Designing a minibinder against a DUF4404 family protein

The target is a DUF4404 family protein from Chloroflexota, or possibly one domain of it: MNTPEFQTLLEQLRHELESADSIDDKGRELLQALDADIHALLERSEQASLSSTLSRLDAAIVHFEVEHPRLTAALSQLFASLSNAGI

The starting design is a helical minibinder of 68 residues: SLMEKYRSLSPEEREEYAEIIFLQLARETREELRAQGVPHAEAKERGNKEVRAEFEKGKKEVAAEDNN

Predicted structure:
């Protein structure tokens, strides 16, 4: 699951993170855990789990959706890409 | 529909992908509710709780179909 389309979505997420105004400590922790999960998934680690990665993505979406709509949109596109590819 | 996708999977695949399909349904439902103007907290609760109940009901129906 490492396609050019997926890499484009990761670049969009990075851009929105650089553009994001003030992210709280809890949000930062969620993003760090998500980064580790995505990294493990891309390396096809035995501990990688698509379901757990998608669960963390959903938690991040819920956390950011009120105050960070652009970041949420980027996370949602990544969620859709991963969930559609995994099925 | 996502439920039709679930039905098309083998029993082993259903176990592997059930939570993924639930997460897709819940996210879609929360987005629809928020687009209709439902407050964030209510959309979150309904998108998770009500969709979980409906999904579990659908899983039982699929299991019953396999046993016929």
């Amino acid at each position: 699951m490492n396609t050019p389309e997926f890499q484009t979505l990761l670049e969009q997420l990075r851009h929105e993170l650089e553009s994001a105004d003030s992210i709280d400590d809890k949000g930062r922790e969620l993003l760090q855990a998500l980064d580790a999960d995505i990294h493990a998934l891309l390396e096809r680690s035995e501990q990688a789990s698509l379901s757990s990665t998608l669960s963390r993505l959903d938690a991040a979406i819920v956390h950011f959706e009120v105050e960070h709509p652009r970041l949420t949109a980027a996370l949602s596109q990544l969620f859709a890409s991963l969930s559609n590819a995994g099925i | 529909s996502l439920m039709e996708k679930y039905r098309s999977l083998s029993p082993e695949e259903r176990e592997e992908y059930a939570e993924i399909i639930f997460l897709q349904l819940a996210r879609e439902t929360r987005e629809e509710l928020r687009a209709q103007g439902v407050p964030h907290a209510e959309a979150k609760e309904r998108g998770n709780k009500e969709v979980r109940a409906e999904f579990e009901k659908g899983k039982k129906e699929v299991a019953a179909e396999d046993n016929n």

The site is mostly helical. The target offers hydrophobic side chains at L50, L54, V62, V66 and F79, and at I87 in a loop at the end of its chain. Among them lie several serines and the acidic D58 and E65. The binder faces this surface mainly with its second helix, with further contacts from its first and third.

Every structure and effect here is a computer prediction, with nothing measured in a lab. Each trial makes substitutions in the parent sequence, meaning the best binder so far, and is compared with it. Substitutions carry forward only when they improve on it.

What happens with L to K at position 23, in the binder's second helix? Predicted affinity falls. In the parent sequence, L23 rests against the target's L54, S55, D58 and F79. The variant cannot be placed reliably on the target, so its contacts are unknown, but a charged amine probably sits poorly beside leucine and phenylalanine, even with an aspartate nearby.

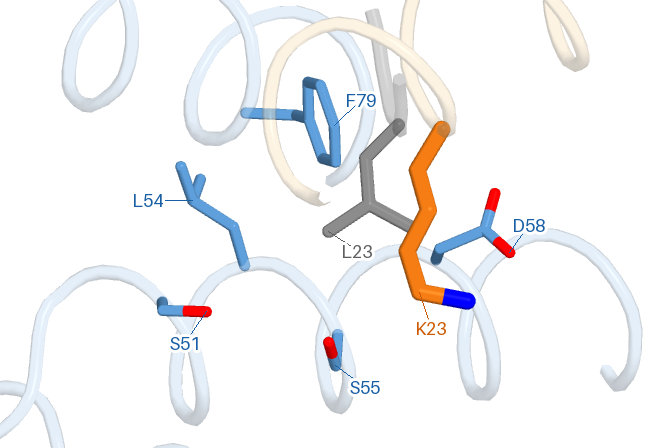
L to K at position 23, with the old side chain in gray, the new one in orange, and target residues S51, L54, S55, D58 and F79 in blue. These views use one predicted model apiece and draw its polar contacts as dashes; the text follows the consensus of the predictions, so the two can differ.

How does the binder fare with L to N at position 23 and R to P at position 30? Its predicted affinity falls, and its placement is uncertain. Asparagine is smaller and more polar than leucine. Proline cannot make the salt bridge that binder R30 forms with target D58, and it tends to disrupt helices. Either substitution could be responsible.

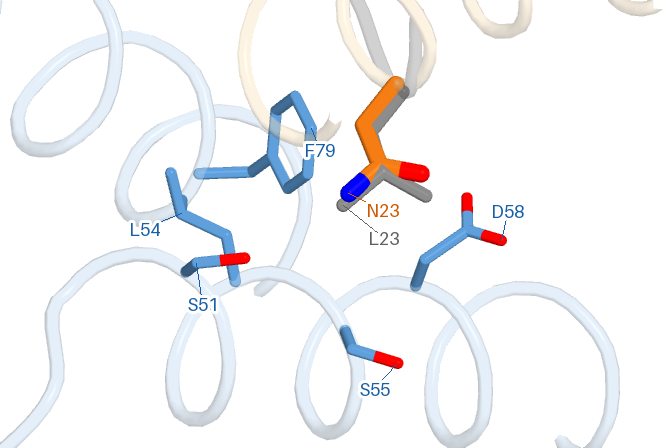
L to N at position 23, overlaid on the parent's pose near target L54, S55, D58 and F79.

What about L to F at position 23 with K to R at position 44, in the third helix? The pair lowers predicted affinity. No dependable complex emerges, but phenylalanine may be too bulky for the spot leucine occupies. Arginine keeps the charge of binder K44 while reshaping a side chain that lies against target V62, so it may share the blame.

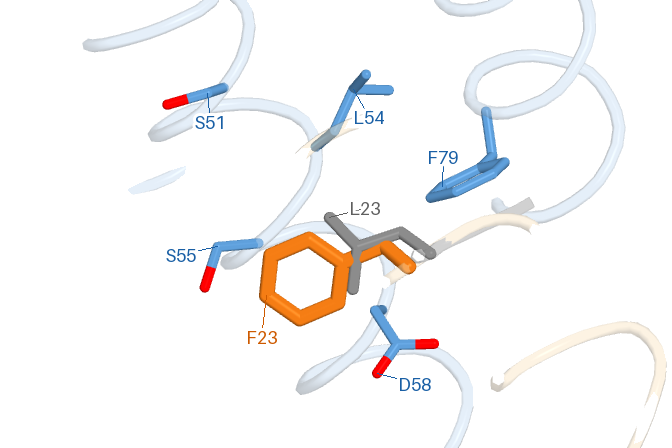
L to F at position 23, beside target L54, S55, D58 and F79.

What follows from E to L at position 19 and L to R at position 23? Predicted affinity falls, with no clear binding arrangement. Binder E19 only grazes target S51, whereas L23 sits well within the interface. The two effects are not separated, but every variant lacking L23 has lost ground, which suggests that this spot suits a medium-sized aliphatic side chain.

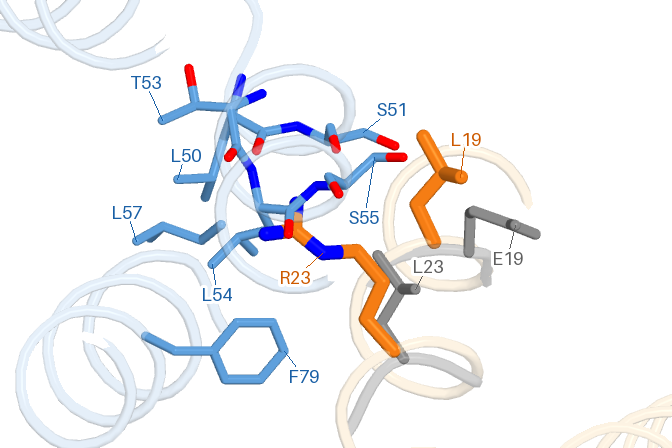
L to R at position 23 and E to L at position 19, overlaid on the parent's pose near target S51, L54, S55 and F79.

What does I to L at position 21 do? Predicted affinity stays about level, and the parent sequence is kept. Binder I21, in the second helix, makes only glancing contact with target I87. The variant's placement is unresolved, though a lack of effect is plausible for such similar side chains at the edge of a site.

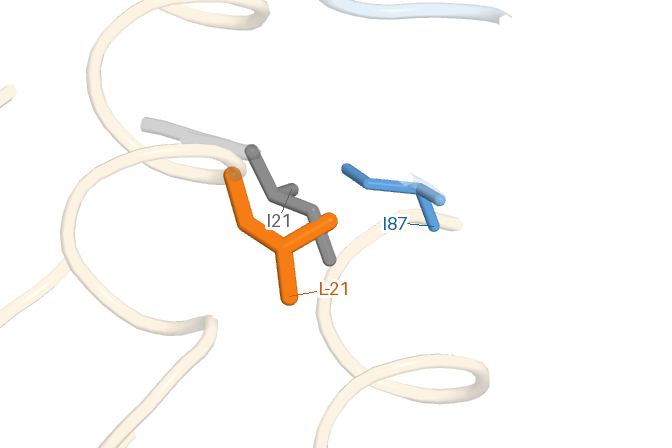
I to L at position 21, near target I87.

What comes of Q to M at position 24 together with H to S at position 40? Predicted affinity is about the same, so neither is kept. Binder Q24, in the second helix, lies against target F79 and S83 and hydrogen bonds to the serine. Binder H40, in the third, hydrogen bonds to target E65 and touches both it and V66. Methionine trades a polar amide for a hydrophobic chain, and serine has much less reach than histidine. The new contacts are uncertain, and the two substitutions could each be neutral or could cancel out.

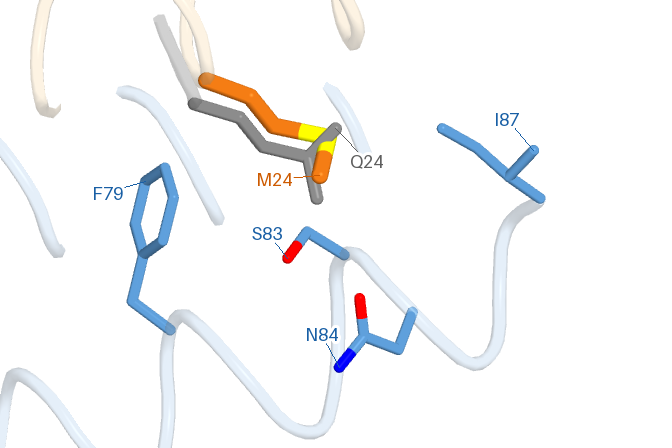
Q to M at position 24, near target F79, S83, N84 and I87.

How about N to Q at position 68, the binder's last residue? There is no appreciable change in predicted affinity, and the substitution is not kept. Neither amide makes a lasting contact with the target from this terminal loop, so the extra length probably has nothing to act on.

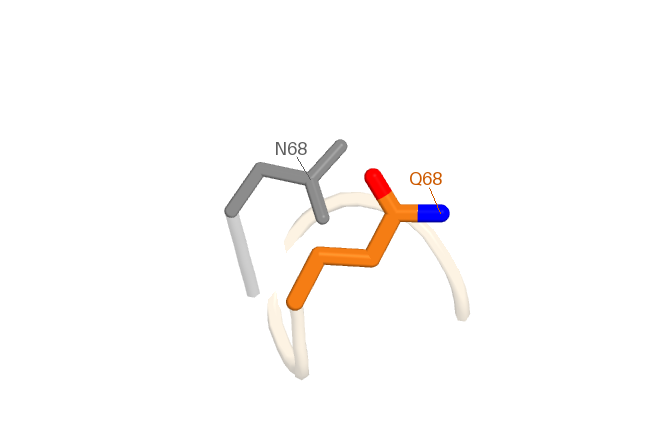
N to Q at position 68, with no target residue close enough to be drawn.

What is the effect of Q to E at position 24? Predicted affinity falls. Glutamate has nearly the shape of glutamine, but it carries a negative charge and lacks the amide's hydrogen bond donor. The variant has no trustworthy placement. One possibility is that a charge is costly to shield from water beside target F79, and another is that the hydrogen bond to target S83 suffers with nothing to make up for it.

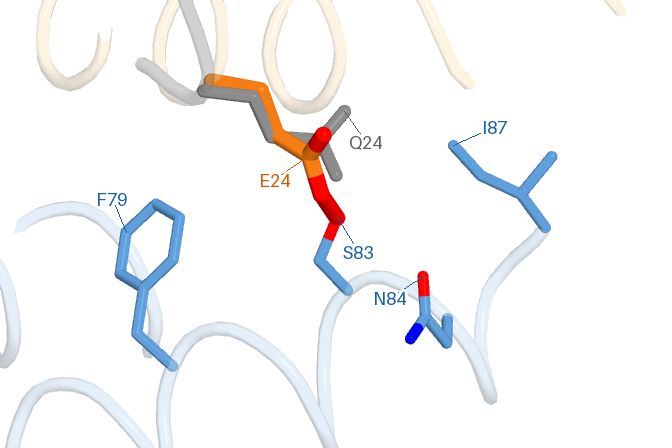
Q to E at position 24, near target F79, S83, N84 and I87.

How do E to L at position 19 and Q to K at position 24 work out? Together they bring predicted affinity down, and the bound arrangement is unclear. Lysine puts a positive charge where glutamine meets target F79 and S83. Taken with the glutamate result, this hints that position 24 tolerates neither charge, although the leucine at position 19 is untested alone and may contribute.

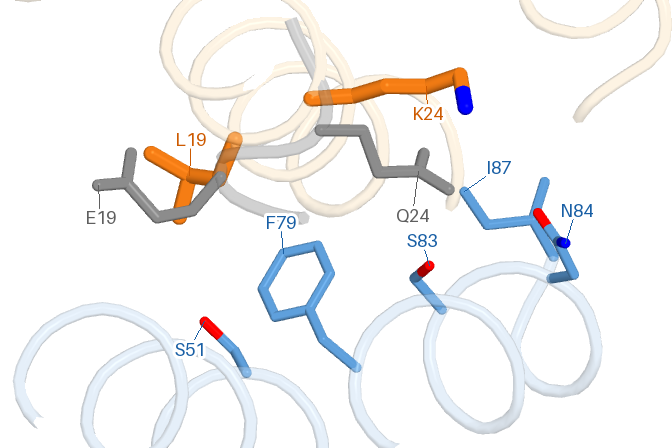
Q to K at position 24 and E to L at position 19, overlaid on the parent's pose near target S51, F79, S83 and I87.

What happens with I to F at position 20, in the second helix? Predicted affinity falls. Binder I20 nestles among target L50, S51, L54 and I87, a largely hydrophobic cluster. Phenylalanine is hydrophobic too, so the likelier difficulty is the size and flat shape of its ring. There is no reliable structure of the variant complex to confirm this.

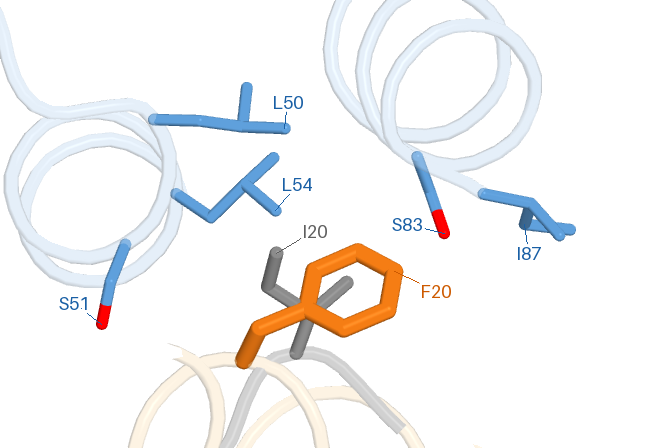
I to F at position 20, among target L50, S51, L54, S83 and I87.

What about Y to Q at position 17 with E to Y at position 19, both in the second helix? The result is a fall in predicted affinity. Binder Y17 hydrogen bonds to the backbone of target G86, and the shorter glutamine may not reach that far. Tyrosine at position 19 also removes a charge and adds bulk near target S51. The variant's contacts cannot be established, and neither substitution can be singled out.

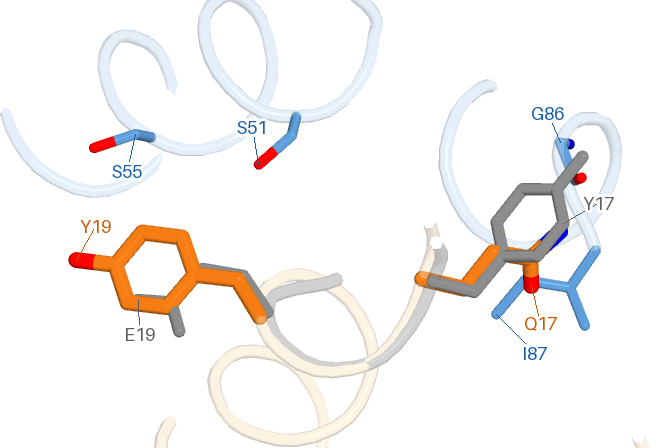
E to Y at position 19 and Y to Q at position 17, overlaid on the parent's pose near target S51, S55, G86 and I87.

How does K to V at position 5, in the first helix, turn out? It lowers predicted affinity. Binder K5 leans on target I87, a reminder that lysine has a long hydrocarbon stem as well as a charge. Valine may be too short to keep that contact, and its branched shape is less comfortable in a helix. Both ideas are tentative, since the variant's position on the target is in doubt.

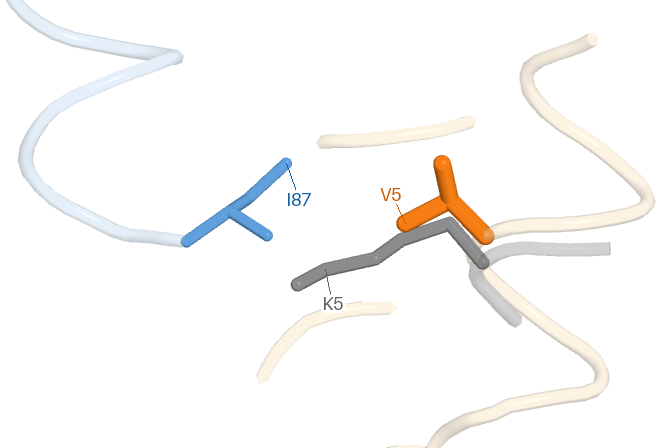
K to V at position 5, near target I87.

What follows from Y to R at position 17 and R to K at position 34, toward opposite ends of the second helix? Predicted affinity rises, and both join the parent sequence. Binder R17 keeps the hydrogen bond to the backbone of target G86 and adds a contact with I87. Binder K34 forms a salt bridge with target E65, which R34 only touched. Elsewhere, binder E19 settles against target S51, and binder E31 comes close to the like charge of target E65. The new contacts plausibly outweigh that repulsion, but the credit belongs to the pair.

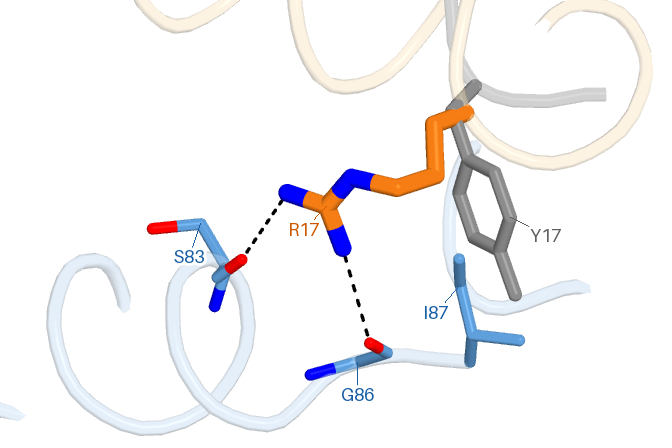
Y to R at position 17, beside target S83, G86 and I87.

What does A to I at position 43, in the third helix, do? This raises predicted affinity, and I43 is carried forward. Neither alanine nor isoleucine touches the target consistently, so the contacts do not explain the gain. The larger side chain might steady the binder's own fold near H40 and K44, but that is a guess.

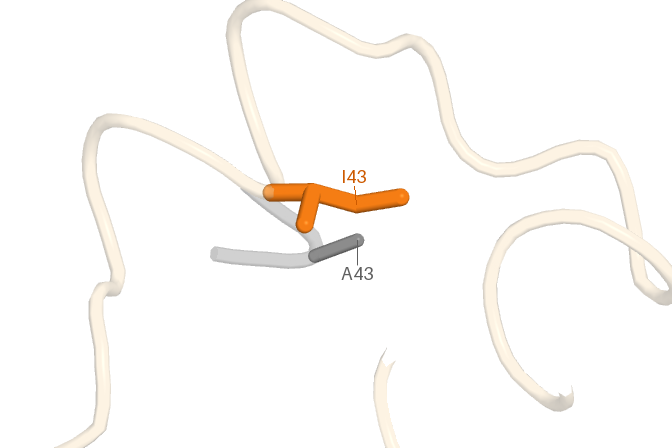
A to I at position 43, with no target residue near enough to be drawn.

How does the binder respond to R to F at position 30? Predicted affinity falls sharply. In the parent sequence, R30 reaches from the second helix to form a salt bridge with target D58 and lies against V62. Phenylalanine could in principle meet the valine, but it offers the aspartate no partner. The variant cannot be positioned with confidence, yet so large a loss from one substitution suggests that the charge pair matters.

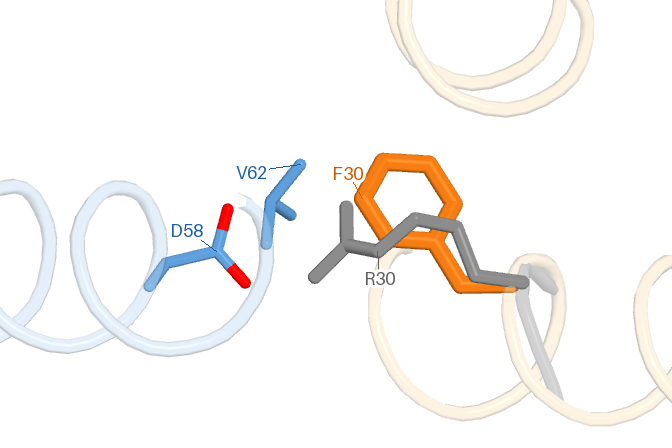
R to F at position 30, overlaid on the parent's pose near target D58 and V62.

What comes of Q to H at position 24 and K to H at position 34? Predicted affinity falls. Binder H24 keeps the hydrogen bond and contact with target S83 and also reaches I87. Binder H34 makes a hydrogen bond to target E65 in place of the salt bridge. Nearby, binder I20 swaps its contact with target S83 for one with I87, and binder L23 loses target F79. Histidine is mostly uncharged at neutral pH, so the lost charge pair is a plausible cause, as is the looser fit at F79, though the substitutions are not separated.

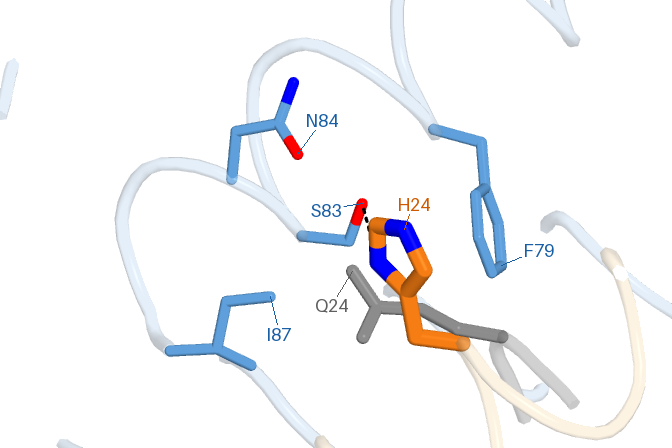
Q to H at position 24, near target F79, S83, N84 and I87.

What does I to F at position 20 do in the present parent sequence? The fall in predicted affinity is steep. Here binder I20 sits against target L50, S51, L54 and S83, and the phenylalanine variant yields no dependable complex. The same single substitution has now lost ground in two backgrounds, which strengthens the inference that this space fits a compact branched side chain better than an aromatic ring.

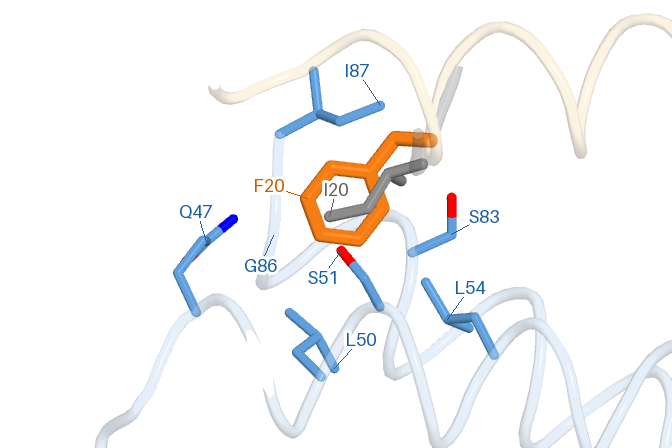
I to F at position 20, among target L50, S51, L54, S83 and I87.

What about Q to M at position 24 on its own? Predicted affinity rises by a large margin, and M24 enters the parent sequence. Methionine gives up glutamine's hydrogen bond to target S83, stays in contact with that serine and adds I87. Binder I20 gains I87 too, while binder E19 loses its contact with target S51. A flexible, nonpolar side chain probably helps enclose the target's terminal isoleucine. Histidine reached I87 as well, but it is more polar and came with a change at position 34. The earlier level result with methionine may mean that H to S at position 40 offset its benefit, or that the benefit depends on the substitutions kept since.

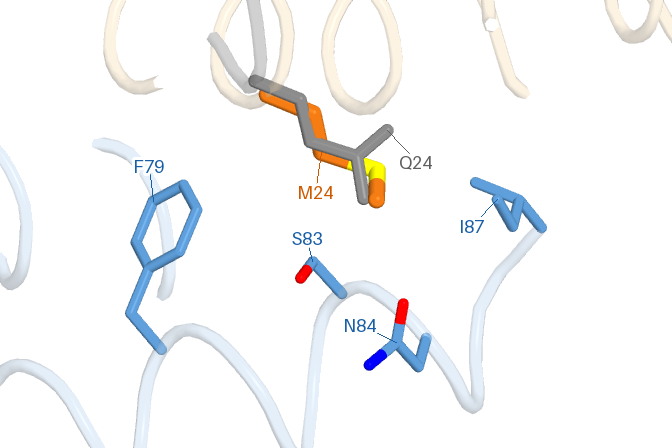
Q to M at position 24, beside target F79, S83, N84 and I87.

What happens with R to L at position 27, in the second helix? Predicted affinity falls a long way. Binder R27 hydrogen bonds to the backbone of target S76 and lies along S76 and F79. Leucine is shorter and its side chain cannot donate a hydrogen bond. The variant's contacts are unknown, but it seems that hydrophobicity alone does not replace arginine's reach and polar tip.

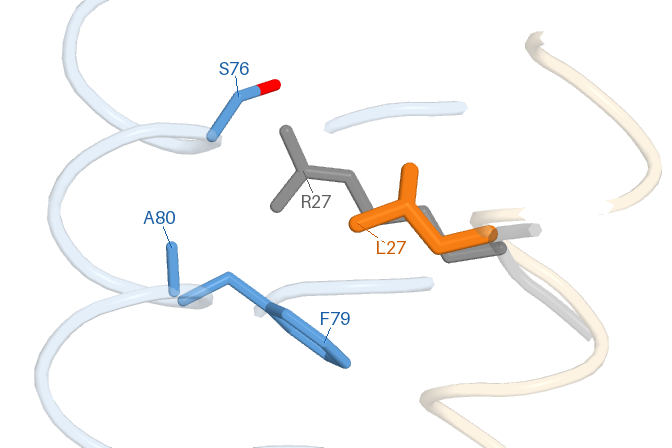
R to L at position 27, near target S76, F79 and A80.

The best design overall carries Y to R at position 17, Q to M at position 24, R to K at position 34 and A to I at position 43. Its predicted affinity is far above that of the starting design, and its interface is modelled with confidence. Its sequence is: SLMEKYRSLSPEEREERAEIIFLMLARETREELKAQGVPHAEIKERGNKEVRAEFEKGKKEVAAEDNN

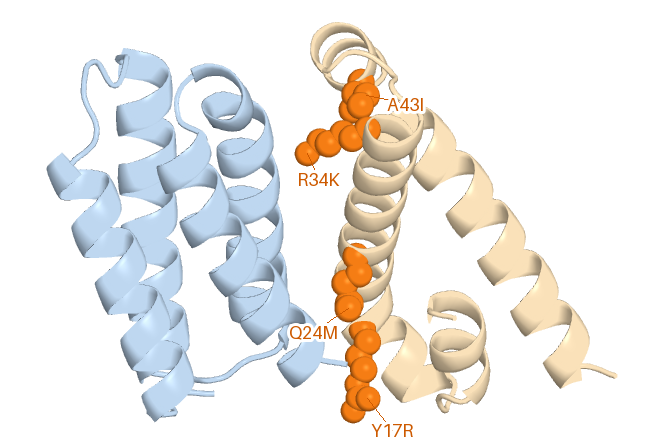
The whole final complex, with the target in pale blue, the binder in pale orange, and the side chains that differ from the start as orange spheres.

Against this target, the predictions favor a helix with a nonpolar center and basic residues on either side. The center is binder I20, L23 and M24, which together cover target L50, L54, F79, S83 and I87. Isoleucine is preferred to an aromatic ring at position 20, leucine does best among the variants tried at position 23, and flexible methionine does best at position 24.

Around that center, the predictions favor long, positively charged side chains. In the best design, binder R17 hydrogen bonds to the backbone of target I87 and binder R27 to that of target S76, while binder R30 and K34 pair with target D58 and E65. From the third helix, binder H40 and K44 rest on target V66 and V62, though neither is tested alone, and I43 is favored without a steady target contact. The changes the predictions argue against are charges at positions 23 and 24, phenylalanine at position 20, valine in place of K5, and hydrophobic replacements for the arginines at positions 27 and 30.